Q: What surface does this minibinder cover on its target, the archaeal DNA-binding protein MK1619?

A: Mainly a stretch of helix and the adjoining loop, where arginines flank small and medium-sized nonpolar side chains. The structures and binding effects discussed here all come from computation, and none is an experimental result.

Q: The target sequence is MTDPELERIRRKKIMELQRKLEESQEKKVEEEREKKALEEAQRRAMLRRILTPEARERLARVRLARPQLAQAVENYLLQLAQTGQLKEKIDEDQLKRILKQVSDATRKEYRIRFKRK

The starting binder is SIRRVVRRAESLTLRLPALRAHRARNGASPDDKRELERLQNEVEELLDFLADRGYSSIVAAIIRANQ

The two are predicted to dock like this:
Amino acid sequence: MTDPELERIRRKKIMELQRKLEESQEKKVEEEREKKALEEAQRRAMLRRILTPEARERLARVRLARPQLAQAVENYLLQLAQTGQLKEKIDEDQLKRILKQVSDATRKEYRIRFKRK
Amino acid sequence: SIRRVVRRAESLTLRLPALRAHRARNGASPDDKRELERLQNEVEELLDFLADRGYSSIVAAIIRANQ
């Protein structure tokens, strides 16, 4: 195992294996990025189909200000769409009621805990 | 005035990411949670005010600047 030529071959093999590992990890990261981008595009396309333009504009404002609320409402709407429960596009007034309902449910749970004292 | 509303909306949207990051790192004290909620509500109200009065292009610019 002290043969200089054998050490050189072993060193080359180790370097090759390290390069292949790095390439494999880079490929996995790229594939995950592409998959996430496709999923986000599909999500956005569905939201455009189920919301009127005015509703989409309101949701964009809510997403900027209160991203967790916007995410929760989006998930709910997409679930309704996927289960066939939406018959018509959701207009701005309907979205406002849904946003209020989701927002109030969170606050009501918090307030109920404080009121019991 | 509209200019004051726009400046405040821009200022608050700039502060929100830092406040969210601080809260995520240091835990959710009741005071920090109330402050974040108050600022989030104010930003939404300011943007709604602008959109309702026909300043939707300004609102869109604020949203694009924060993407």
């Amino acid at each position: 195992m002290t043969d200089p030529e054998l050490e050189r071959i072993r060193r080359k093999k180790i370097m090759e294996l390290q390069r292949k590992l790095e390439e494999s990890q880079e490929k996995k990261v790229e594939e995950e990025r592409e998959k996430k981008a496709l999923e986000e595009a599909q999500r956005r396309a569905m939201l455009r189909r189920i919301l009127t333009p005015e509703a989409r504009e309101r949701l964009a404002r809510v997403r900027l200000a209160r991203p967790q609320l916007a995410q929760a409402v989006e998930n709910y709407l997409l679930q309704l769409a996927q289960t066939g429960q939406l018959k018509e596009k959701i207009d701005e007034d309907q979205l406002k009621r849904i946003l209020k309902q989701v927002s109030d449910a969170t606050r009501k749970e918090y307030r109920i805990r404080f009121k019991r004292k | 005035s509209i200019r004051r509303v726009v400046r405040r909306a821009e200022s608050l949207t700039l502060r929100l990411p830092a406040l969210r990051a601080h809260r995520a790192r240091n835990g959710a004290s009741p005071d920090d949670k109330r402050e974040l909620e108050r600022l989030q509500n104010e930003v939404e109200e300011l943007l709604d005010f602008l959109a309702d009065r026909g300043y939707s292009s300004i609102v869109a610019a604020i949203i694009r600047a924060n993407q």

How do they meet?

A: All three binder helices contribute. They gather around the target's Ala60, Arg61, Leu64, Ala65 and Arg66, with the second helix supplying the salt bridges.

Q: The first step puts leucine in place of the binder's Glu44. What happens?

A: Glu44, on the second helix, forms a salt bridge with target Arg66. With leucine, the design is predicted to bind far better, and the swap is kept. Leu44 rests against target Arg61 and Val62, so covering nonpolar surface here is probably worth more than the charge pair. Binder Asp52 also ends up near the similarly charged target Glu92.

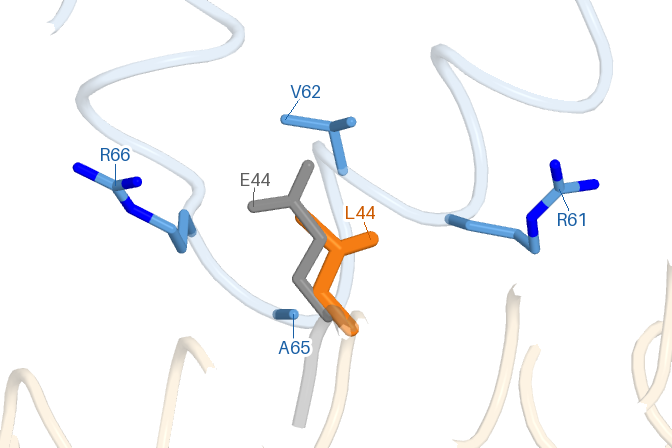
Leucine (orange) in place of Glu44 (gray), with target Arg61, Val62, Ala65 and Arg66 in blue. Each close-up shows one of several predicted models, with close polar atoms joined by dashes; the text goes by what most predictions agree on, which may be fewer bonds.

Q: And phenylalanine in place of Ile63?

A: Ile63, on the third helix, lies against target Ala60 and Arg61. The variant ranks far lower than the best design so far and is dropped. No reliable bound arrangement emerges, perhaps because the ring is too bulky.

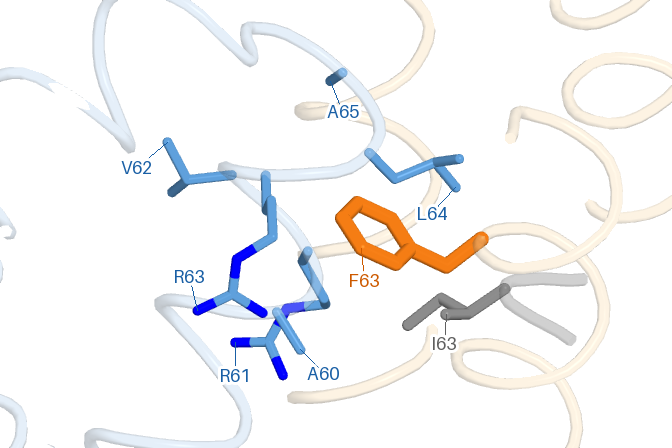
Phenylalanine in place of Ile63, overlaid on the earlier pose beside target Ala60 through Ala65.

Q: What about alanine in place of Leu12?

A: This first-helix leucine has no lasting contact with the target. Predicted affinity is higher with alanine, which is carried forward. Ala12 makes no lasting contact either, but binder Gln40 trades packing against target Ala65 for a hydrogen bond to its backbone, and Leu44 extends to target Ala65 and Arg66. Binder Asn66 leaves target Leu64. The benefit may be indirect, through how the helices settle.

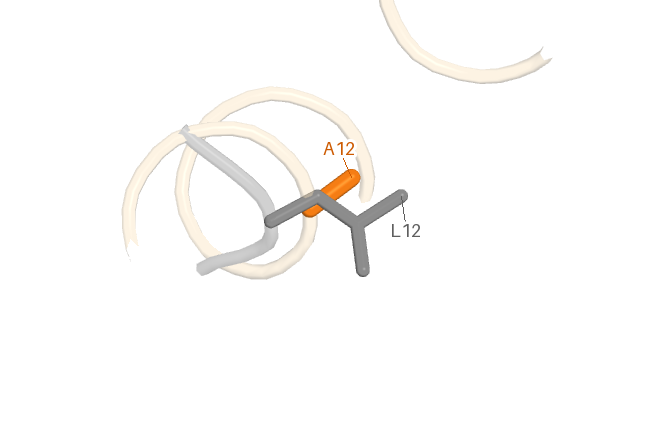
Alanine in place of Leu12, with no target residue near enough to show.

Q: How does phenylalanine in place of Leu44 fare?

A: Leu44 now nestles among target Arg61, Val62, Ala65 and Arg66. The variant is expected to be a far weaker binder, so leucine stays. Its placement on the target is uncertain; a rigid ring may not fit the space that leucine fills.

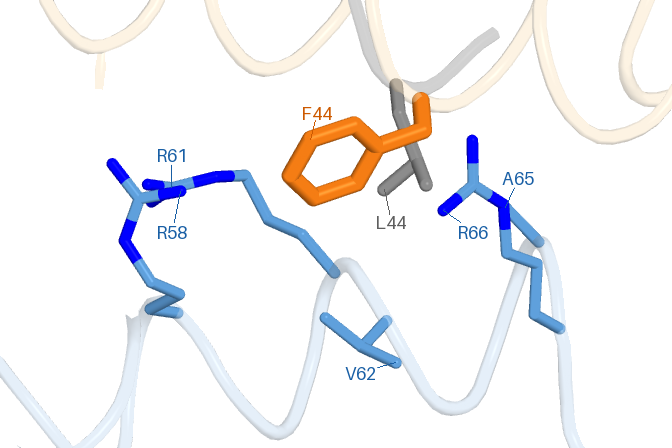
Phenylalanine in place of Leu44, with target Arg61, Val62, Ala65 and Arg66.

Q: And asparagine in place of Ile63?

A: Isoleucine still touches target Ala60 and Arg61. Asparagine makes a far poorer predicted binder and is set aside. The complex cannot be modelled with confidence. Taken with phenylalanine, this suggests that the position needs both nonpolar character and a suitable size.

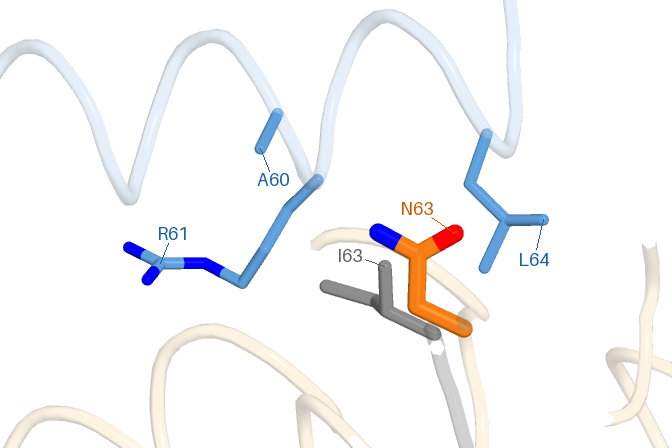
Asparagine in place of Ile63, with target Ala60, Arg61 and Leu64.

Q: What does tyrosine in place of Asn41 do?

A: Asn41, on the second helix, hydrogen-bonds to target Arg66 in the starting design but has no stable contact by now. The swap ranks lower and is not kept. Tyrosine only grazes target Arg66, Ser103 and Arg107, possibly too lightly to repay the cost of accommodating its ring.

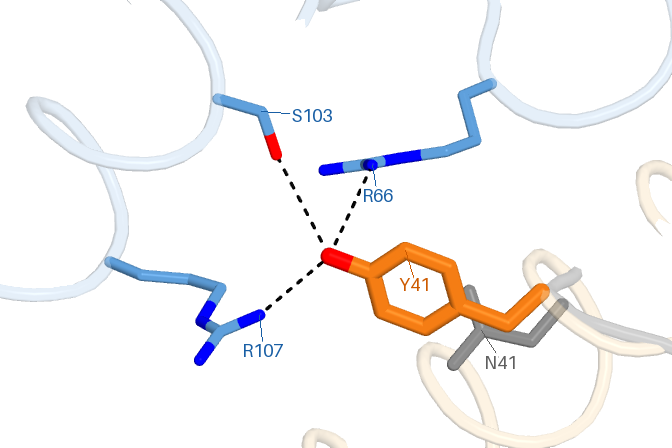
Tyrosine in place of Asn41, with target Arg66, Ser103 and Arg107.

Q: What about tryptophan in place of Gln40?

A: Gln40, also on the second helix, hydrogen-bonds to the backbone of target Ala65 and leans on Arg66. Predicted affinity is far lower, so glutamine remains. No dependable pose is found, and the likely cause is crowding so close to the target's backbone.

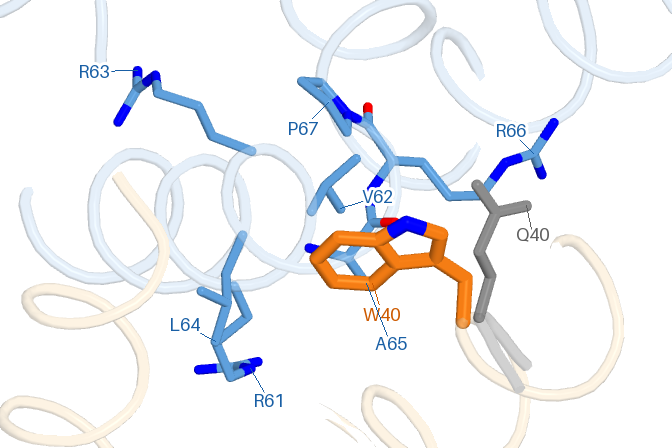
Tryptophan in place of Gln40, superimposed on the earlier pose beside target Arg61 through Pro67.

Q: And methionine in place of Pro17?

A: Pro17 sits in the first helix without consistently touching the target. This variant is predicted to bind better and becomes the best design so far. Met17 reaches target Leu64, as does binder Ile63, while binder Leu16 meets target Ala65. The added nonpolar contact may help, as may removing a proline from a helix; this step cannot separate the two.

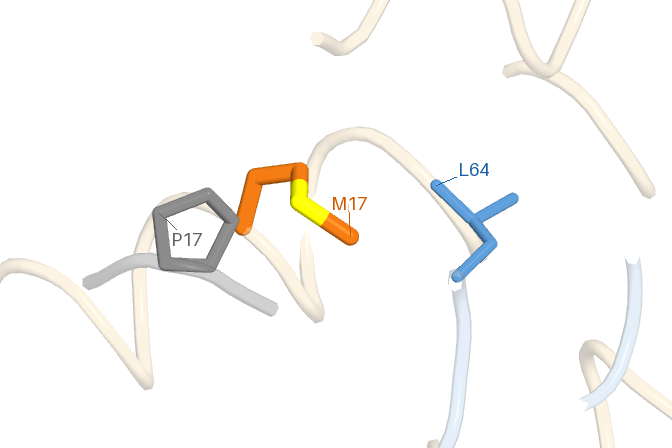
Methionine in place of Pro17, with target Leu64.

Q: With Met17 present, what comes of tryptophan in place of Gln40?

A: Glutamine has the same hold on target Ala65 and Arg66 as before. Tryptophan again ranks far lower and is discarded. It still gives no trustworthy complex, which suggests that the changed first helix makes no room for it.

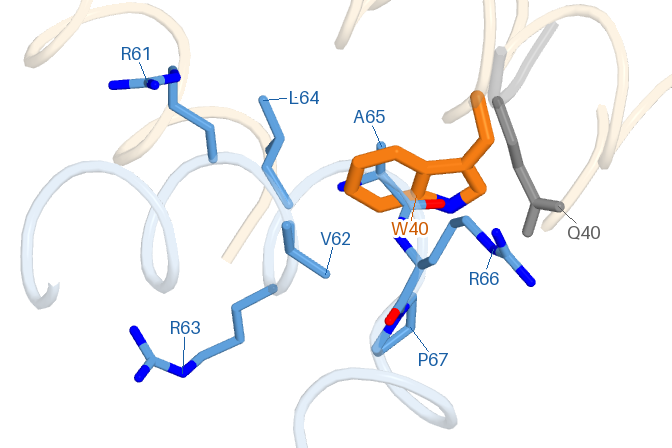
Tryptophan in place of Gln40, laid over the earlier pose with target Arg61 through Pro67.

Q: How about valine in place of Leu47?

A: Leu47, on the second helix, presses against target Arg61. The valine design is predicted to bind far worse and is dropped. Its position on the target is unresolved. Valine is shorter and less suited to helices, so it may both miss the arginine's hydrocarbon stem and weaken the helix.

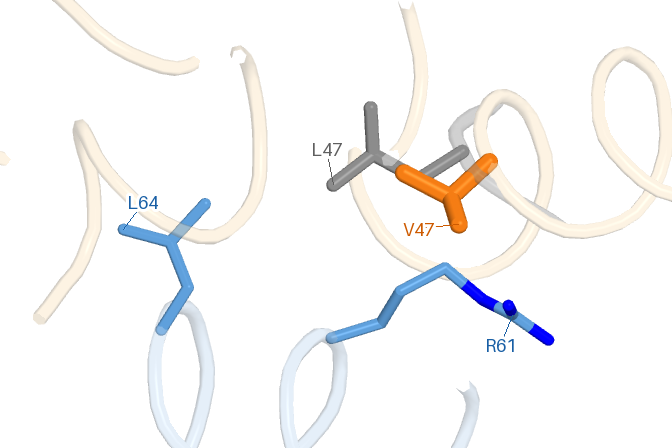
Valine in place of Leu47, overlaid on the earlier pose with target Arg61 and Leu64.

Q: And proline in place of Asp52?

A: Asp52, late in the second helix, holds its negative charge near target Glu92. The variant ranks about the same, so aspartate stays. Proline has no regular target contact, and binder Ala51 loses touch with target Arg61. Relief from repulsion might offset the lost packing, or both might be minor.

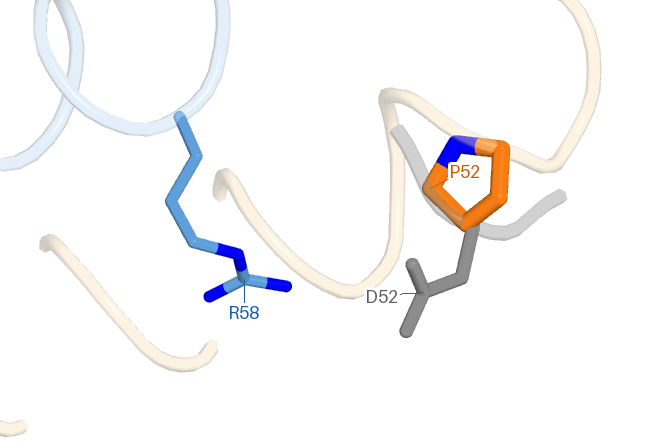
Proline in place of Asp52, with target Arg58.

Q: What follows from isoleucine in place of Arg20?

A: At this stage Arg20, on the first helix, hydrogen-bonds to the backbone of target Leu64 and rests on Pro67. Predicted affinity is little changed, and the swap is not adopted. Isoleucine just brushes target Ala65, while binder Ala51 and Ile63 part from target Arg61 and Leu64, respectively. These contacts, like the arginine's own, appear dispensable.

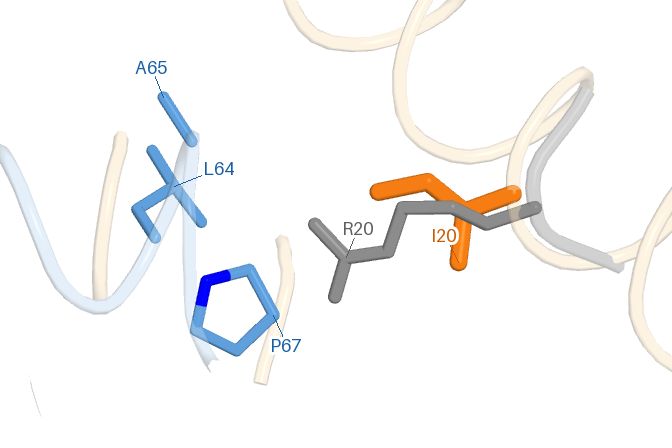
Isoleucine in place of Arg20, with target Leu64, Ala65 and Pro67.

Q: And aspartate in place of Leu44?

A: Leucine covers target Arg61, Val62, Ala65 and Arg66. Aspartate gives a poorer predicted binder, so leucine is retained. Asp44 forms a salt bridge with target Arg66, and binder Asp52 is no longer close to target Glu92. As with glutamate, the charge pair seems unable to match well-fitted nonpolar packing.

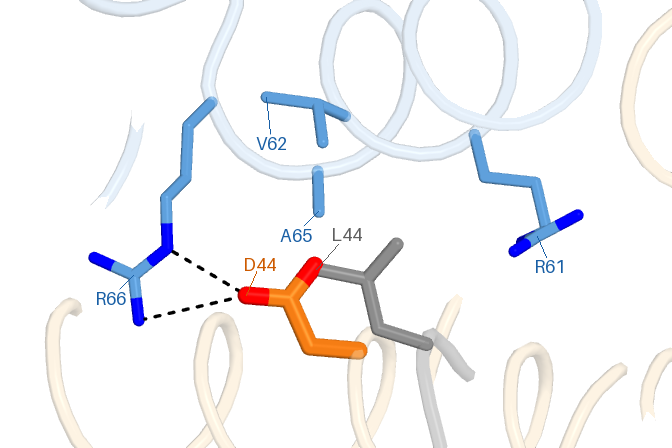
Aspartate in place of Leu44, with target Arg61, Val62, Ala65 and Arg66.

Q: What about glutamate in place of Lys33?

A: Lys33, on the second helix, has no persistent partner on the target. The design is predicted to bind about equally well, and lysine stays. Glutamate finds no partner either, so the charge is probably too distant to matter.

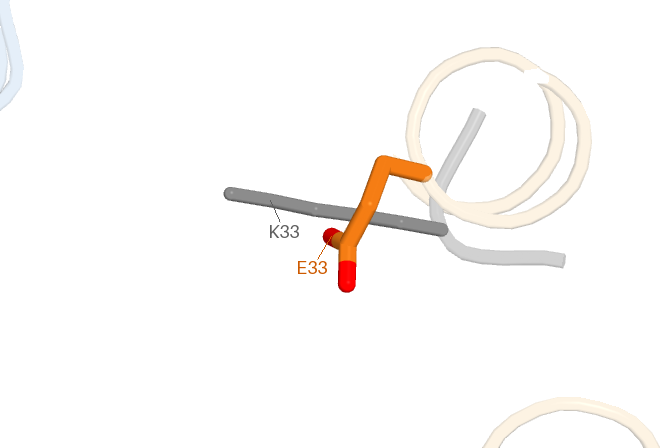
Glutamate in place of Lys33, with no target residue close enough to draw.

Q: How does histidine in place of Gln40 compare?

A: Glutamine bonds to the backbone of target Ala65 and lies along Arg66. Histidine ranks far lower and is not kept. Yet it makes both of those contacts, and binder Asp52 even moves away from target Glu92. The contacts do not explain this loss.

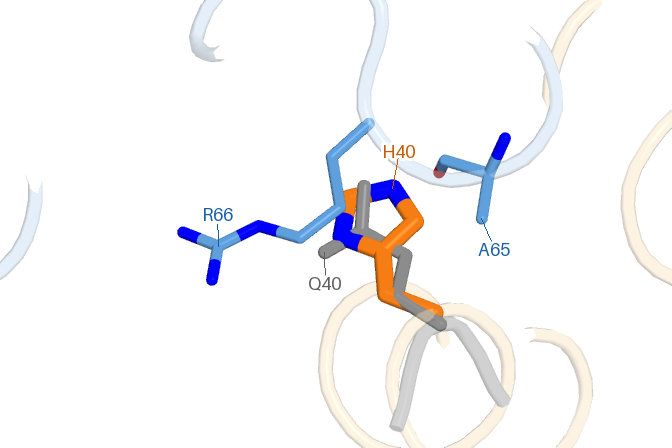
Histidine in place of Gln40, with target Ala65 and Arg66.

Q: And methionine in place of Leu16?

A: Leu16, on the first helix, touches target Ala65. The ranking is essentially unchanged, so leucine remains. Met16 spans target Leu64 and Ala65, but binder Met17 loses the former and binder Val43 the latter. Packing seems to be redistributed with no net gain.

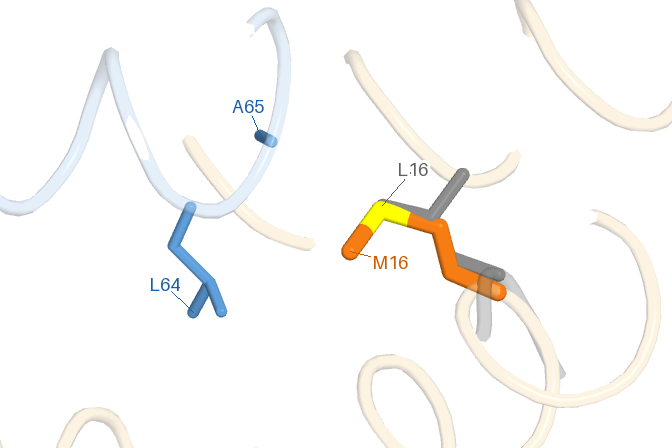
Methionine in place of Leu16, with target Leu64 and Ala65.

Q: What does lysine in place of Ser56 do?

A: Ser56, on the third helix, only skims target Glu57. Predicted affinity stays about level, and the swap is not carried forward. Lysine lies against that glutamate and forms a salt bridge, but competition from water and lost flexibility may cancel the attraction.

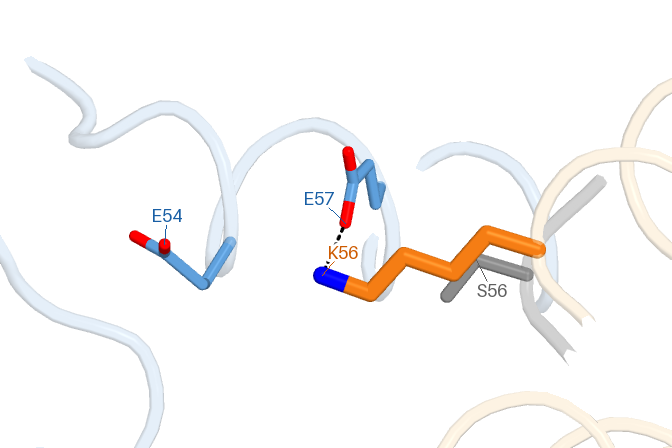
Lysine in place of Ser56, with target Glu54 and Glu57.

Q: And proline in place of Leu47?

A: Leu47 still sits against target Arg61. The proline design is expected to be a far weaker binder and is set aside. It has no convincing bound pose. Proline lacks the backbone hydrogen that a helix needs, so it probably distorts the second helix as well as removing leucine's packing.

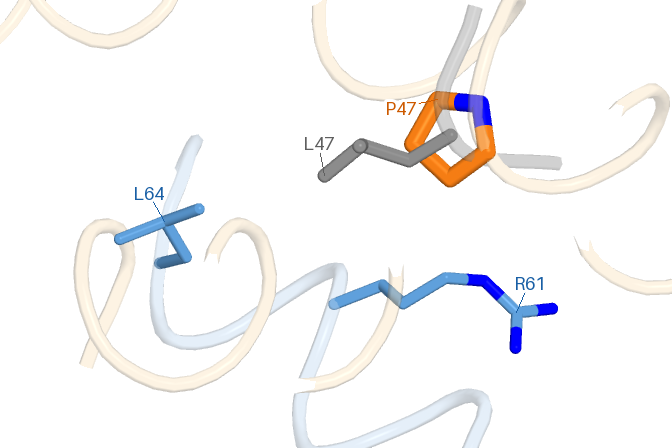
Proline in place of Leu47, superimposed on the earlier pose with target Arg61 and Leu64.

Q: Which design is best overall?

A: The one with leucine in place of Glu44, alanine in place of Leu12 and methionine in place of Pro17. It ranks far higher than the start, and its interface is predicted with confidence.

Its sequence is SIRRVVRRAESATLRLMALRAHRARNGASPDDKRELERLQNEVLELLDFLADRGYSSIVAAIIRANQ

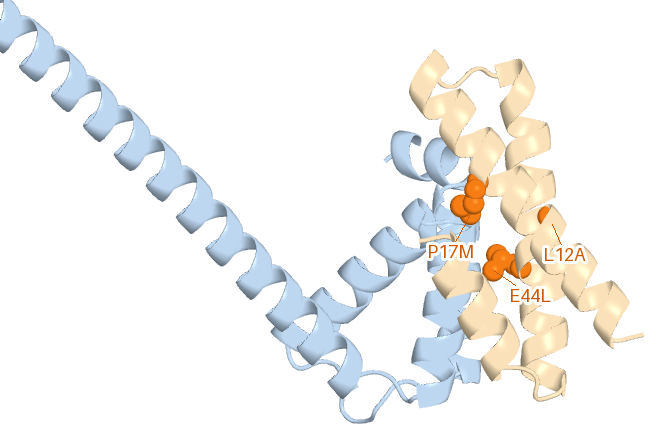
The whole final complex, with the target pale blue, the binder pale orange and the side chains that differ from the start as orange spheres.

Q: What does this target want from a binder?

A: The predictions favor medium-sized, nonaromatic hydrophobic side chains over the target's Ala60 to Arg66 stretch. On the binder, that means leucine at 44 and 47 and isoleucine at 63, supported by methionine at 17 and, apparently indirectly, alanine at 12. They also favor glutamine at 40, bonded to the target's backbone. Binder Asp48 pairs with target Arg58 and Arg61 in both the starting and final designs, though no swap tests its worth.

They argue against aromatic rings at binder positions 40, 41, 44 and 63, acids at 44, asparagine at 63, and valine or proline at 47. Charge changes at 20, 33, 52 and 56 make little predicted difference, so a close fit at the centre appears to count for more than added charge pairs around the edge.